How does a small helical protein grip a surface that is part oily and part charged? The target is a domain of human phosphatidylinositol 3-kinase regulatory subunit beta. Its site sets aromatic rings, which suit nonpolar neighbors, beside a loop of acidic and basic side chains, which give up their water only at a cost. A binder has to accommodate both.

Target: GPLGSMAGPEGFQYRALYPFRRERPEDLELLPGDVLVVSRAALQALGVAEGGERCPQSVGWMPGLNERTRQRGDFPGTYVEFLGPVALAR

Starting binder, of 89 residues: MSEKDKKLFEEFIEALKELEEKALELRKKVDEIENPEEIIDEVQKLTREAKDIQKKIMKKVSDPEVKKEIIKYQNKFLKFELEFLKELQ

Predicted structure:
Amino acid sequence: GPLGSMAGPEGFQYRALYPFRRERPEDLELLPGDVLVVSRAALQALGVAEGGERCPQSVGWMPGLNERTRQRGDFPGTYVEFLGPVALAR
Amino acid sequence: MSEKDKKLFEEFIEALKELEEKALELRKKVDEIENPEEIIDEVQKLTREAKDIQKKIMKKVSDPEVKKEIIKYQNKFLKFELEFLKELQ
Repeated sequence: GPLGSMAGPEGFQYRALYPFRRERPEDLELLPGDVLVVSRAALQALGVAEGGERCPQSVGWMPGLNERTRQRGDFPGTYVEFLGPVALAR
Repeated sequence: MSEKDKKLFEEFIEALKELEEKALELRKKVDEIENPEEIIDEVQKLTREAKDIQKKIMKKVSDPEVKKEIIKYQNKFLKFELEFLKELQ
């Protein structure tokens, strides 16, 4: 068949379940319902094995992008639920 | 485990216990506080304090196995904090 998908997902989406206010420059503000994107590379740098992206509560603090605000920062993985893989545009 | 890393780990655990005690005091005030968003803000300040303590200790600890234990305890605190937040929602 055609070479549609050449590599695994470049990133993963999560939905915020709880609000998280930005108090520090590195904090990523969350409102319930926000969609966050965390790259595969970021999870690999945290030592998360393949499949571990599905359990953000076991990862702890995660770096990501809030799609609503386009801001980057750190958020607690216990505040989110896993939505699925996503391709990162370049 | 070196005596330095053991002492640092024990100090970390004691600091987290103090934060847990502060969170439990906030829980006792839940029925008295009119604005639940104020309680959420206070609990999140404790979560940030725990992160700061973890970052500071991680810079001083040499043993990778002790670093793993620090991360485990931080995640236990995050889960404890989340259970408290669920009660406010």

The target's rings are Y18, F20, W61 and Y79, and its charged loop carries R21, E23, R24, E26 and D27. The binder faces them with its second and third helices. All structures here are computed, so every effect on binding is a prediction rather than a measurement. Each mutant is compared with the baseline, the best design up to that point.

## Mutant 1: lysine to leucine

Binder K51, in helix 2, rests on target W61 and forms a salt bridge with target D74. What does K51L do?

Result: Predicted affinity increases, and K51L enters the baseline. The binder shifts, with L51 lying against target G60, W61 and P76, while binder R48 gains a salt bridge to target E23. Covering this nonpolar patch is probably worth more than the lost ion pair.

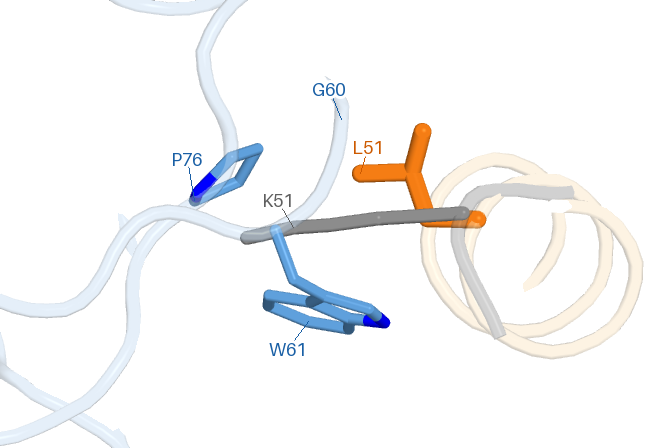
K51L beside target G60, W61 and P76, with the old binder laid onto the new pose; in close-ups the old side chain is gray, the new one orange and the target's residues blue. These views use one predicted model apiece and draw its polar contacts as dashes; the discussion ignores those that don't recur across predictions.

## Mutant 2: a charge in helix 3

Binder L78 packs against target T78. How does L78K compare?

Result: The predicted effect is negative. K78 still touches target T78 and adds a hydrogen bond to the backbone of target Q57, but binder R48 loses its bond to the target R21 backbone. The new bond may not repay the cost of partly shielding a charge from water.

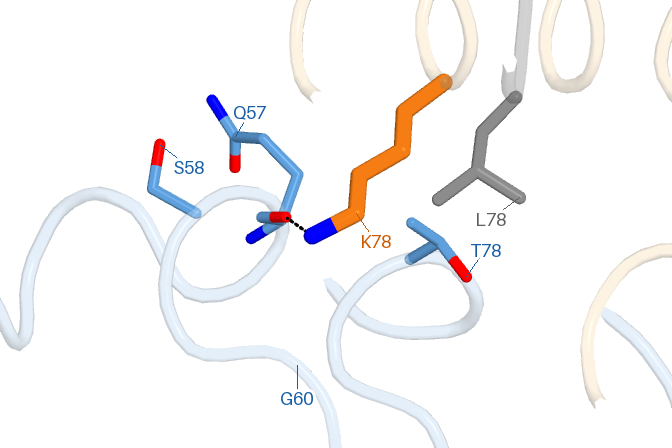
L78K with target Q57, S58, G60 and T78.

## Mutant 3: three scattered sites

Binder L85, late in helix 3, lies on target Y18 and Y79, while binder E34 and K72 make no steady contact. What follows from E34M, K72Q and L85V together?

Result: Predicted affinity falls sharply, and the binder has no reliable placement. Valine may be too short to reach the tyrosines, but this mutant cannot separate the three changes.

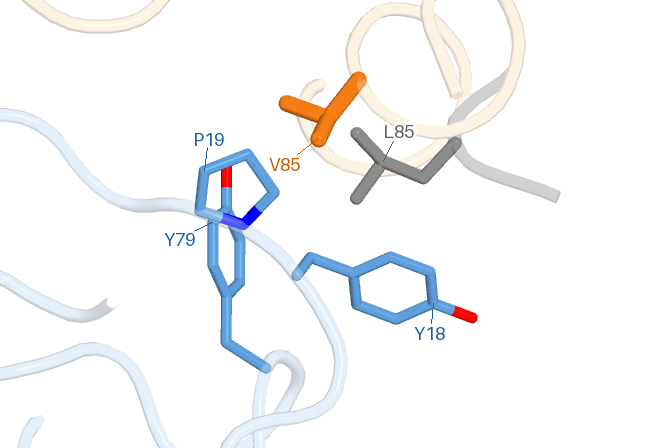
L85V with target Y18, P19 and Y79.

## Mutant 4: glutamate and alanine

Binder L51 covers target G60, W61 and P76, and the binder's terminal Q89 touches target Y18. What happens with L51E and Q89A?

Result: The pair is expected to reduce affinity greatly, and no convincing complex emerges. Glutamate would put a negative charge on a nonpolar patch near target D74, a plausible cause, though Q89A may contribute.

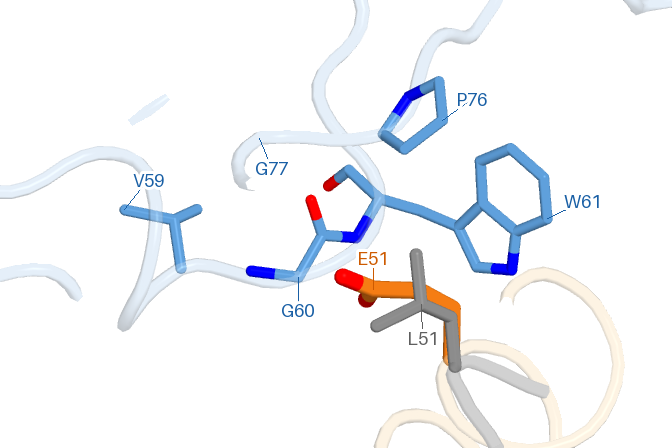
L51E, laid onto the earlier pose, with target V59, G60, W61, P76 and G77.

## Mutant 5: one turn apart

Binder R48 touches target F20 and W61, bonds to the R21 backbone and pairs with the target's E23 and D27. Binder L51 sits a turn away on target G60, W61 and P76. How do R48H and L51T fare?

Result: Predicted affinity decreases steeply, leaving the pose uncertain. Histidine lacks arginine's reach and dependable charge, and threonine offers less nonpolar surface than leucine. Either could be responsible.

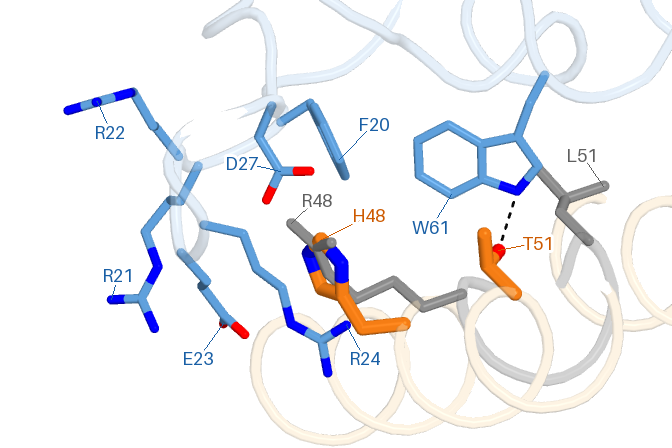
R48H and L51T with target F20, R21, E23, R24, D27 and W61.

## Mutant 6: aspartate to leucine

Binder D52, in helix 2, forms a salt bridge with target R24 and a hydrogen bond with target W61. What is the effect of D52L?

Result: The predicted effect is strongly negative, with no trustworthy pose. Leucine can make neither interaction, so the carboxylate appears important. The substitution that helps at position 51 does not transfer next door, where the partners call for a polar group.

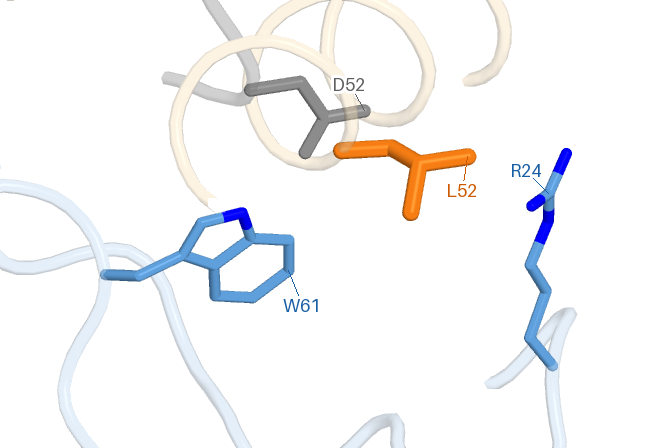
D52L with target R24 and W61.

## Mutant 7: away from the interface

Binder V30, in helix 1, and I39, in helix 2, have no steady target contact. Do V30K and I39A matter?

Result: Predicted affinity rises, and both join the baseline. Neither new residue engages the target, although binder K86 now leans on target Y18. The contacts do not readily explain the gain.

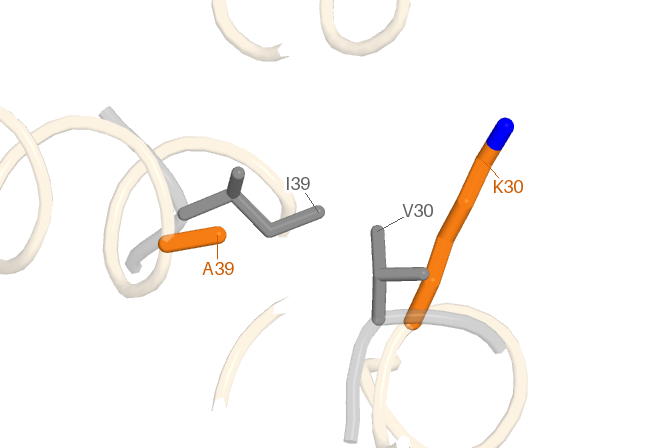
V30K and I39A, with no target residue close enough to draw.

## Mutant 8: both contact helices

Binder D41 pairs with target R21, binder N75 hydrogen-bonds to target S58, and binder L78 rests on target T78. What do D41N, N75Y and L78V do?

Result: They are expected to reduce affinity. N41 holds target R21 by a neutral hydrogen bond, Y75 lies against target Q57, and V78 keeps touching target T78. Giving up the salt bridge and the serine bond may be the cost, but no change is isolated.

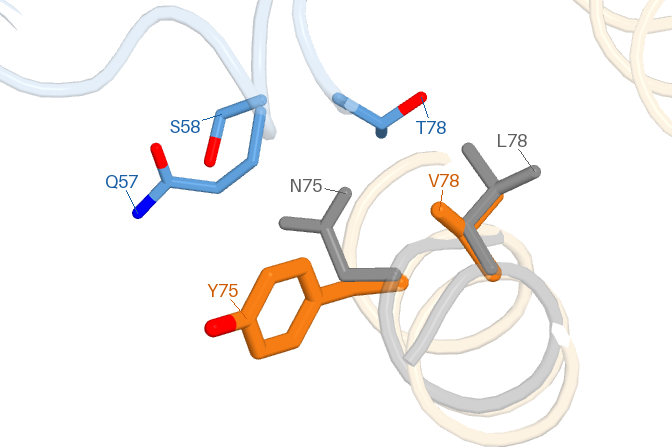
N75Y and L78V with target Q57, S58 and T78.

## Mutant 9: amide, ring and isomer

Binder E37 forms a salt bridge with target R21, V43 has no steady partner, and L85 covers target Y18 and Y79. Where do E37Q, V43H and L85I take us?

Result: Predicted affinity is essentially unchanged, and the baseline stays. Q37 rests against target R21, H43 stays clear, and I85 only grazes target Y79. Binder T47 gains a hydrogen bond to that tyrosine, perhaps offsetting the losses.

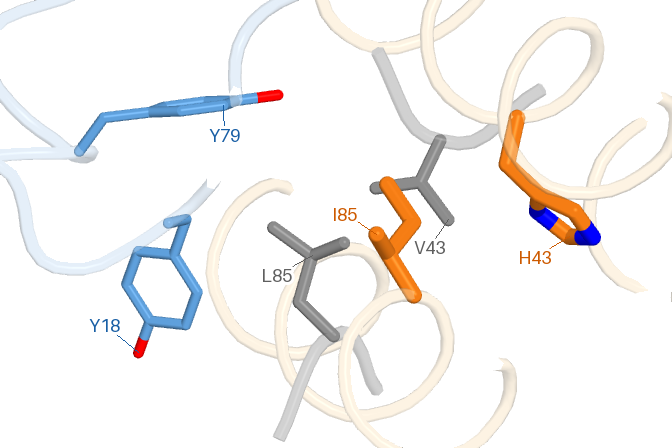
L85I and V43H with target Y18 and Y79.

## Mutant 10: valine by itself

Binder L85 still lies on target Y18 and Y79. What does L85V do alone?

Result: Predicted affinity falls. V85 makes no steady contact, which suggests that reach matters here. The decline is milder than in mutant 3, so the other changes there may have contributed, though the baselines differ.

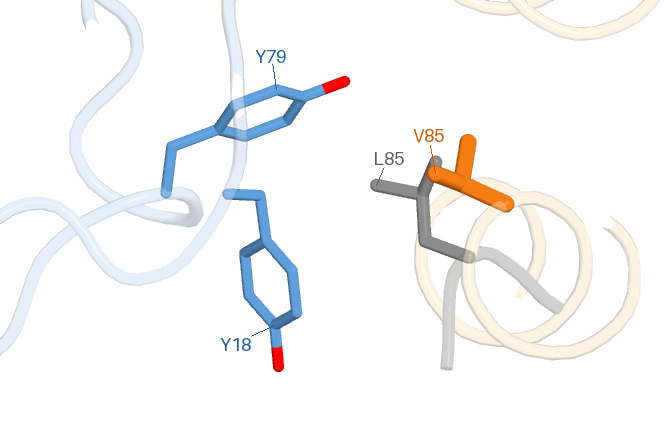
L85V with target Y18 and Y79.

## Mutant 11: methionines and an amide

Binder L51 sits on target G60, W61 and P76, binder I71 on target S58, and binder L85 on target Y18 and Y79. What comes of L51M, I71M and L85N?

Result: A large decrease in affinity is predicted, and the binder finds no settled position. Short, polar asparagine seems ill suited to the tyrosines, but the flexible methionines cannot be cleared of blame.

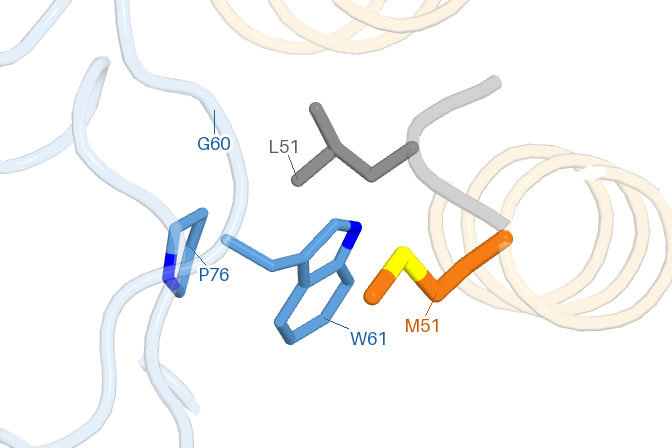
L51M with target G60, W61 and P76.

## Mutant 12: rearranging charges

Binder R48 pairs with target D27, binder D52 pairs with target R24, and binder L82 nestles against target Y18, T78 and Y79. How does the site respond to R48F, D52R and L82K?

Result: Predicted affinity drops greatly, and no dependable pose remains. In the earlier geometry, F48 would abandon an acid, R52 would face another arginine, and K82 would bring charge among rings. Any of these could explain the drop.

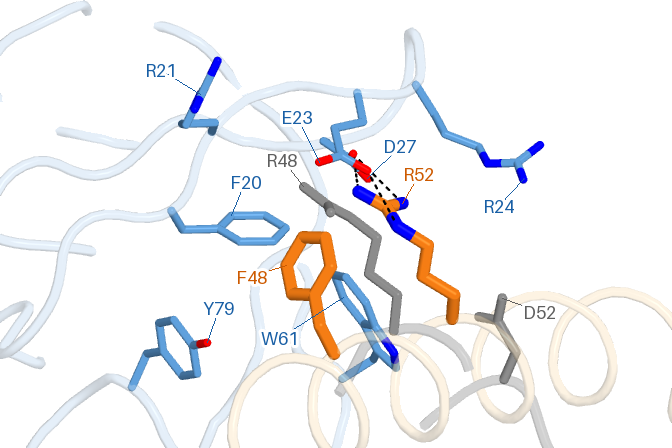
R48F and D52R with target F20, R21, E23, R24, D27, W61 and Y79.

## Mutant 13: around the tyrosines

Binder Q44 bonds to the backbone of target P19 and R21 and touches target F20 and Y79. Binder T47 skims target P76 and Y79, and binder L78 meets target T78. What about Q44F, T47N and L78I?

Result: The set is expected to enhance affinity greatly, and all three are carried forward. F44 packs against target Y18, P19 and Y79, N47 hydrogen-bonds to target Y79, and I78 stays on target T78. The binder shifts, losing its salt bridges to target R21 while its K55 pairs with target E26. Aromatic packing with a polar partner alongside plausibly suits the tyrosines, but the credit belongs to the set.

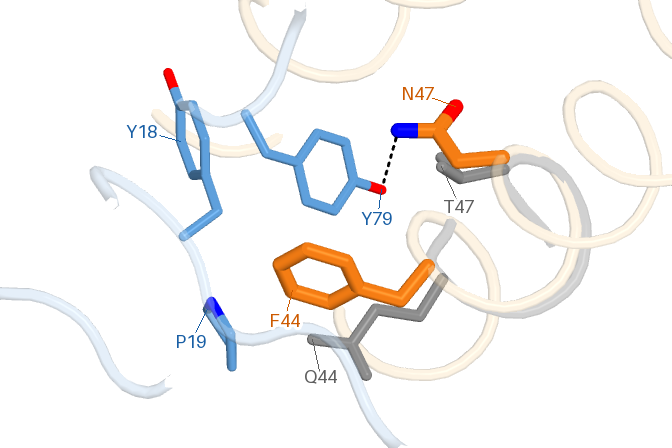
Q44F and T47N with target Y18, P19 and Y79, the old binder laid onto the new pose.

## Mutant 14: lysine to arginine

Binder K86, near the end of helix 3, just brushes target Y18. Does K86R make a difference?

Result: Predicted affinity decreases. R86 makes equally slight contact, while binder F44 loses its packing on target Y18. The bulkier group may disturb the fit around that ring.

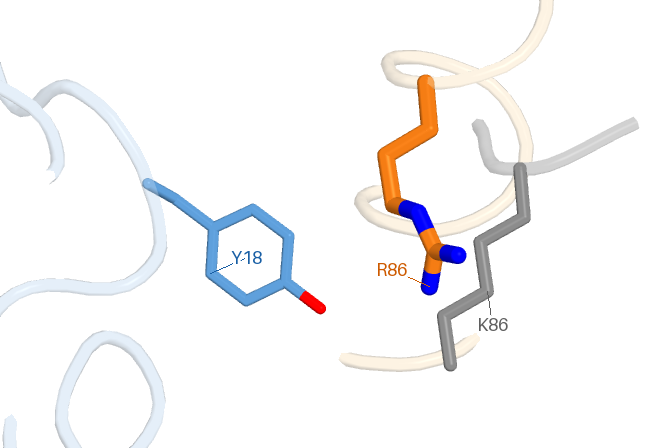
K86R with target Y18.

## Mutant 15: helices 1 and 3

Neither binder R27, in helix 1, nor binder Q74, in helix 3, steadily touches the target. What do R27K and Q74S bring?

Result: The predicted effect is positive, and the baseline takes both. The new residues also lack steady contacts, but binder N75 now bonds to the backbone of target V59 and rests on target T78. Other contacts fade, including binder Q54's bond to target W61, so any explanation is indirect and uncertain.

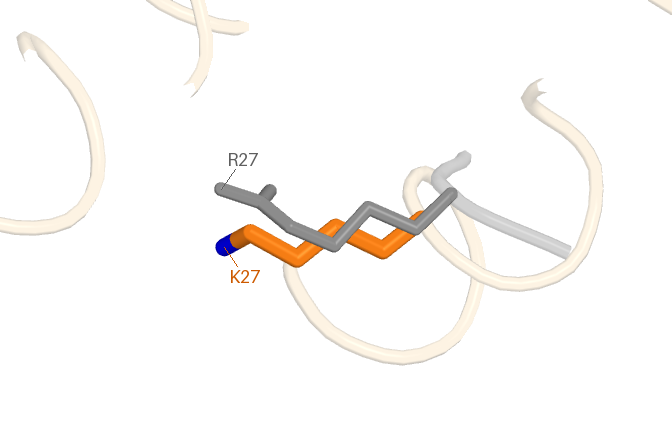
R27K, with no target residue near enough to draw.

## Mutant 16: beside the threonine

Binder I78 packs against target T78, binder K79 grazes target Q57 and T78, and binder E34 has no steady contact. What happens with E34M, I78M and K79I?

Result: Predicted affinity holds about level, so none is kept. M78 eases away from target T78 as I79 settles onto it, and M34 remains uninvolved. One nonpolar contact seems to replace another.

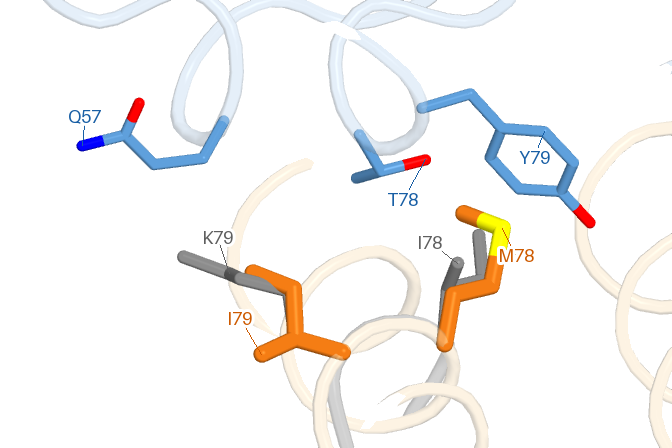
K79I and I78M with target Q57, T78 and Y79.

## Mutant 17: relocating a ring

Binder F44 covers target Y18, P19 and Y79, binder L51 lies on target W61, P76 and Y79, and binder L85 touches target Y18. How do F44M, L51W and L85N fare?

Result: Predicted affinity falls a long way. In a shifted pose, M44 meets target F20, W61, P76 and Y79, and W51 reaches target L46, W61 and D74. N85 has no steady contact, and binder N47 loses its bond to target Y79. The new contacts apparently cannot replace the earlier fit around the tyrosines.

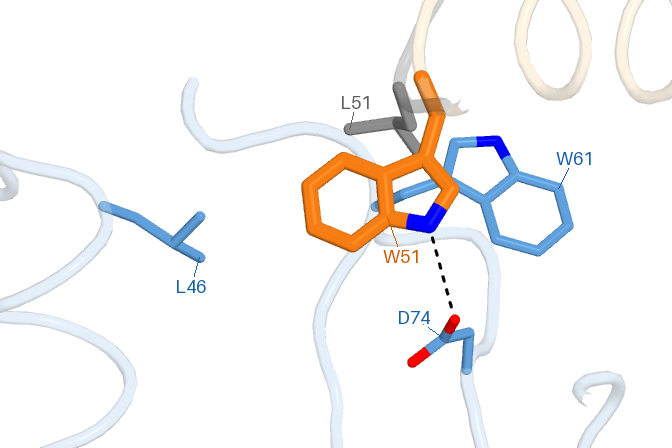
L51W with target L46, W61 and D74, the old binder laid onto the new pose.

## Mutant 18: lysine and methionine

Binder L51 packs against target W61, P76 and Y79 and bonds to W61 through its backbone. Binder Q54 lightly touches target G60 and W61. What do L51K and Q54M do here?

Result: They are expected to reduce affinity markedly. The pose shifts, K51 pairs with target D74 again, and the salt bridges to target R21 return, while M54 only skims target W61. Binder F44 loses target P19, and binder N47 loses its bond to target Y79. As mutant 1 suggests, these ion pairs seem a poor trade for leucine's packing, though Q54M may share responsibility.

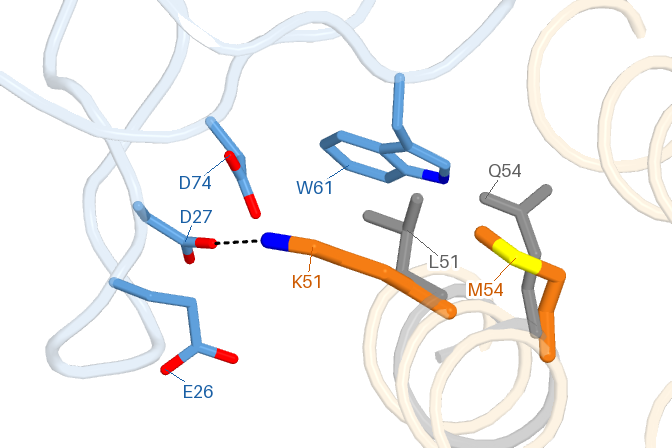
L51K and Q54M with target E26, D27, W61 and D74, the old binder laid onto the new pose.

## What does this target want?

The best design is mutant 15, carrying R27K, V30K, I39A, Q44F, T47N, K51L, Q74S and L78I. Its modeled interface is confident, and its predicted affinity is far above the starting binder's.

Final binder: MSEKDKKLFEEFIEALKELEEKALELKKKKDEIENPEEAIDEVFKLNREALDIQKKIMKKVSDPEVKKEIIKYSNKFIKFELEFLKELQ

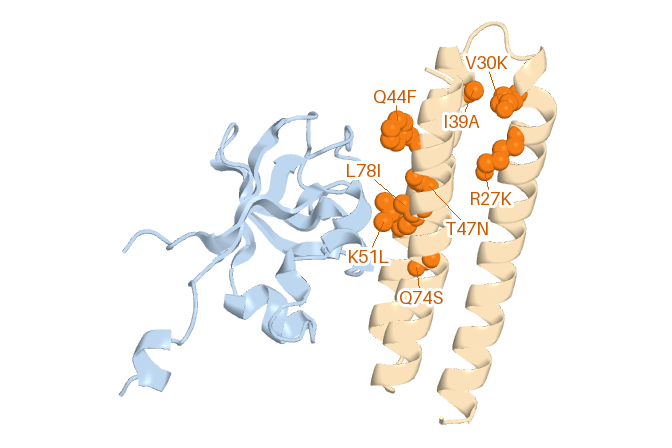
The final complex, with the target pale blue, the binder pale orange and side chains that differ from the start as orange spheres.

The predictions favor nonpolar cover for the target's rings. Binder L51 lies over target W61, P76 and Y79, binder F44 and L82 meet target Y18 and Y79, and binder L85 supplies the length to reach target Y18. Binder I78 rests on target T78. Small amides supply hydrogen bonds alongside, from binder N47 to target Y79 and from binder N75 to the target backbone at Q57 and V59. The support for F44, N47 and I78 applies to them as a group.

At the charged loop, the predictions favor complementary charges: binder R48 for target E23 and D27, binder D52 for target R24, and binder K55 for target E26. Salt bridges to target R21 and D74 appear dispensable.

The predictions argue against lysine at binder position 51 or 78, leucine in place of the acid at 52, valine at 85 and arginine at 86. They also disfavor every mutant that replaces binder R48, although that position never changes alone.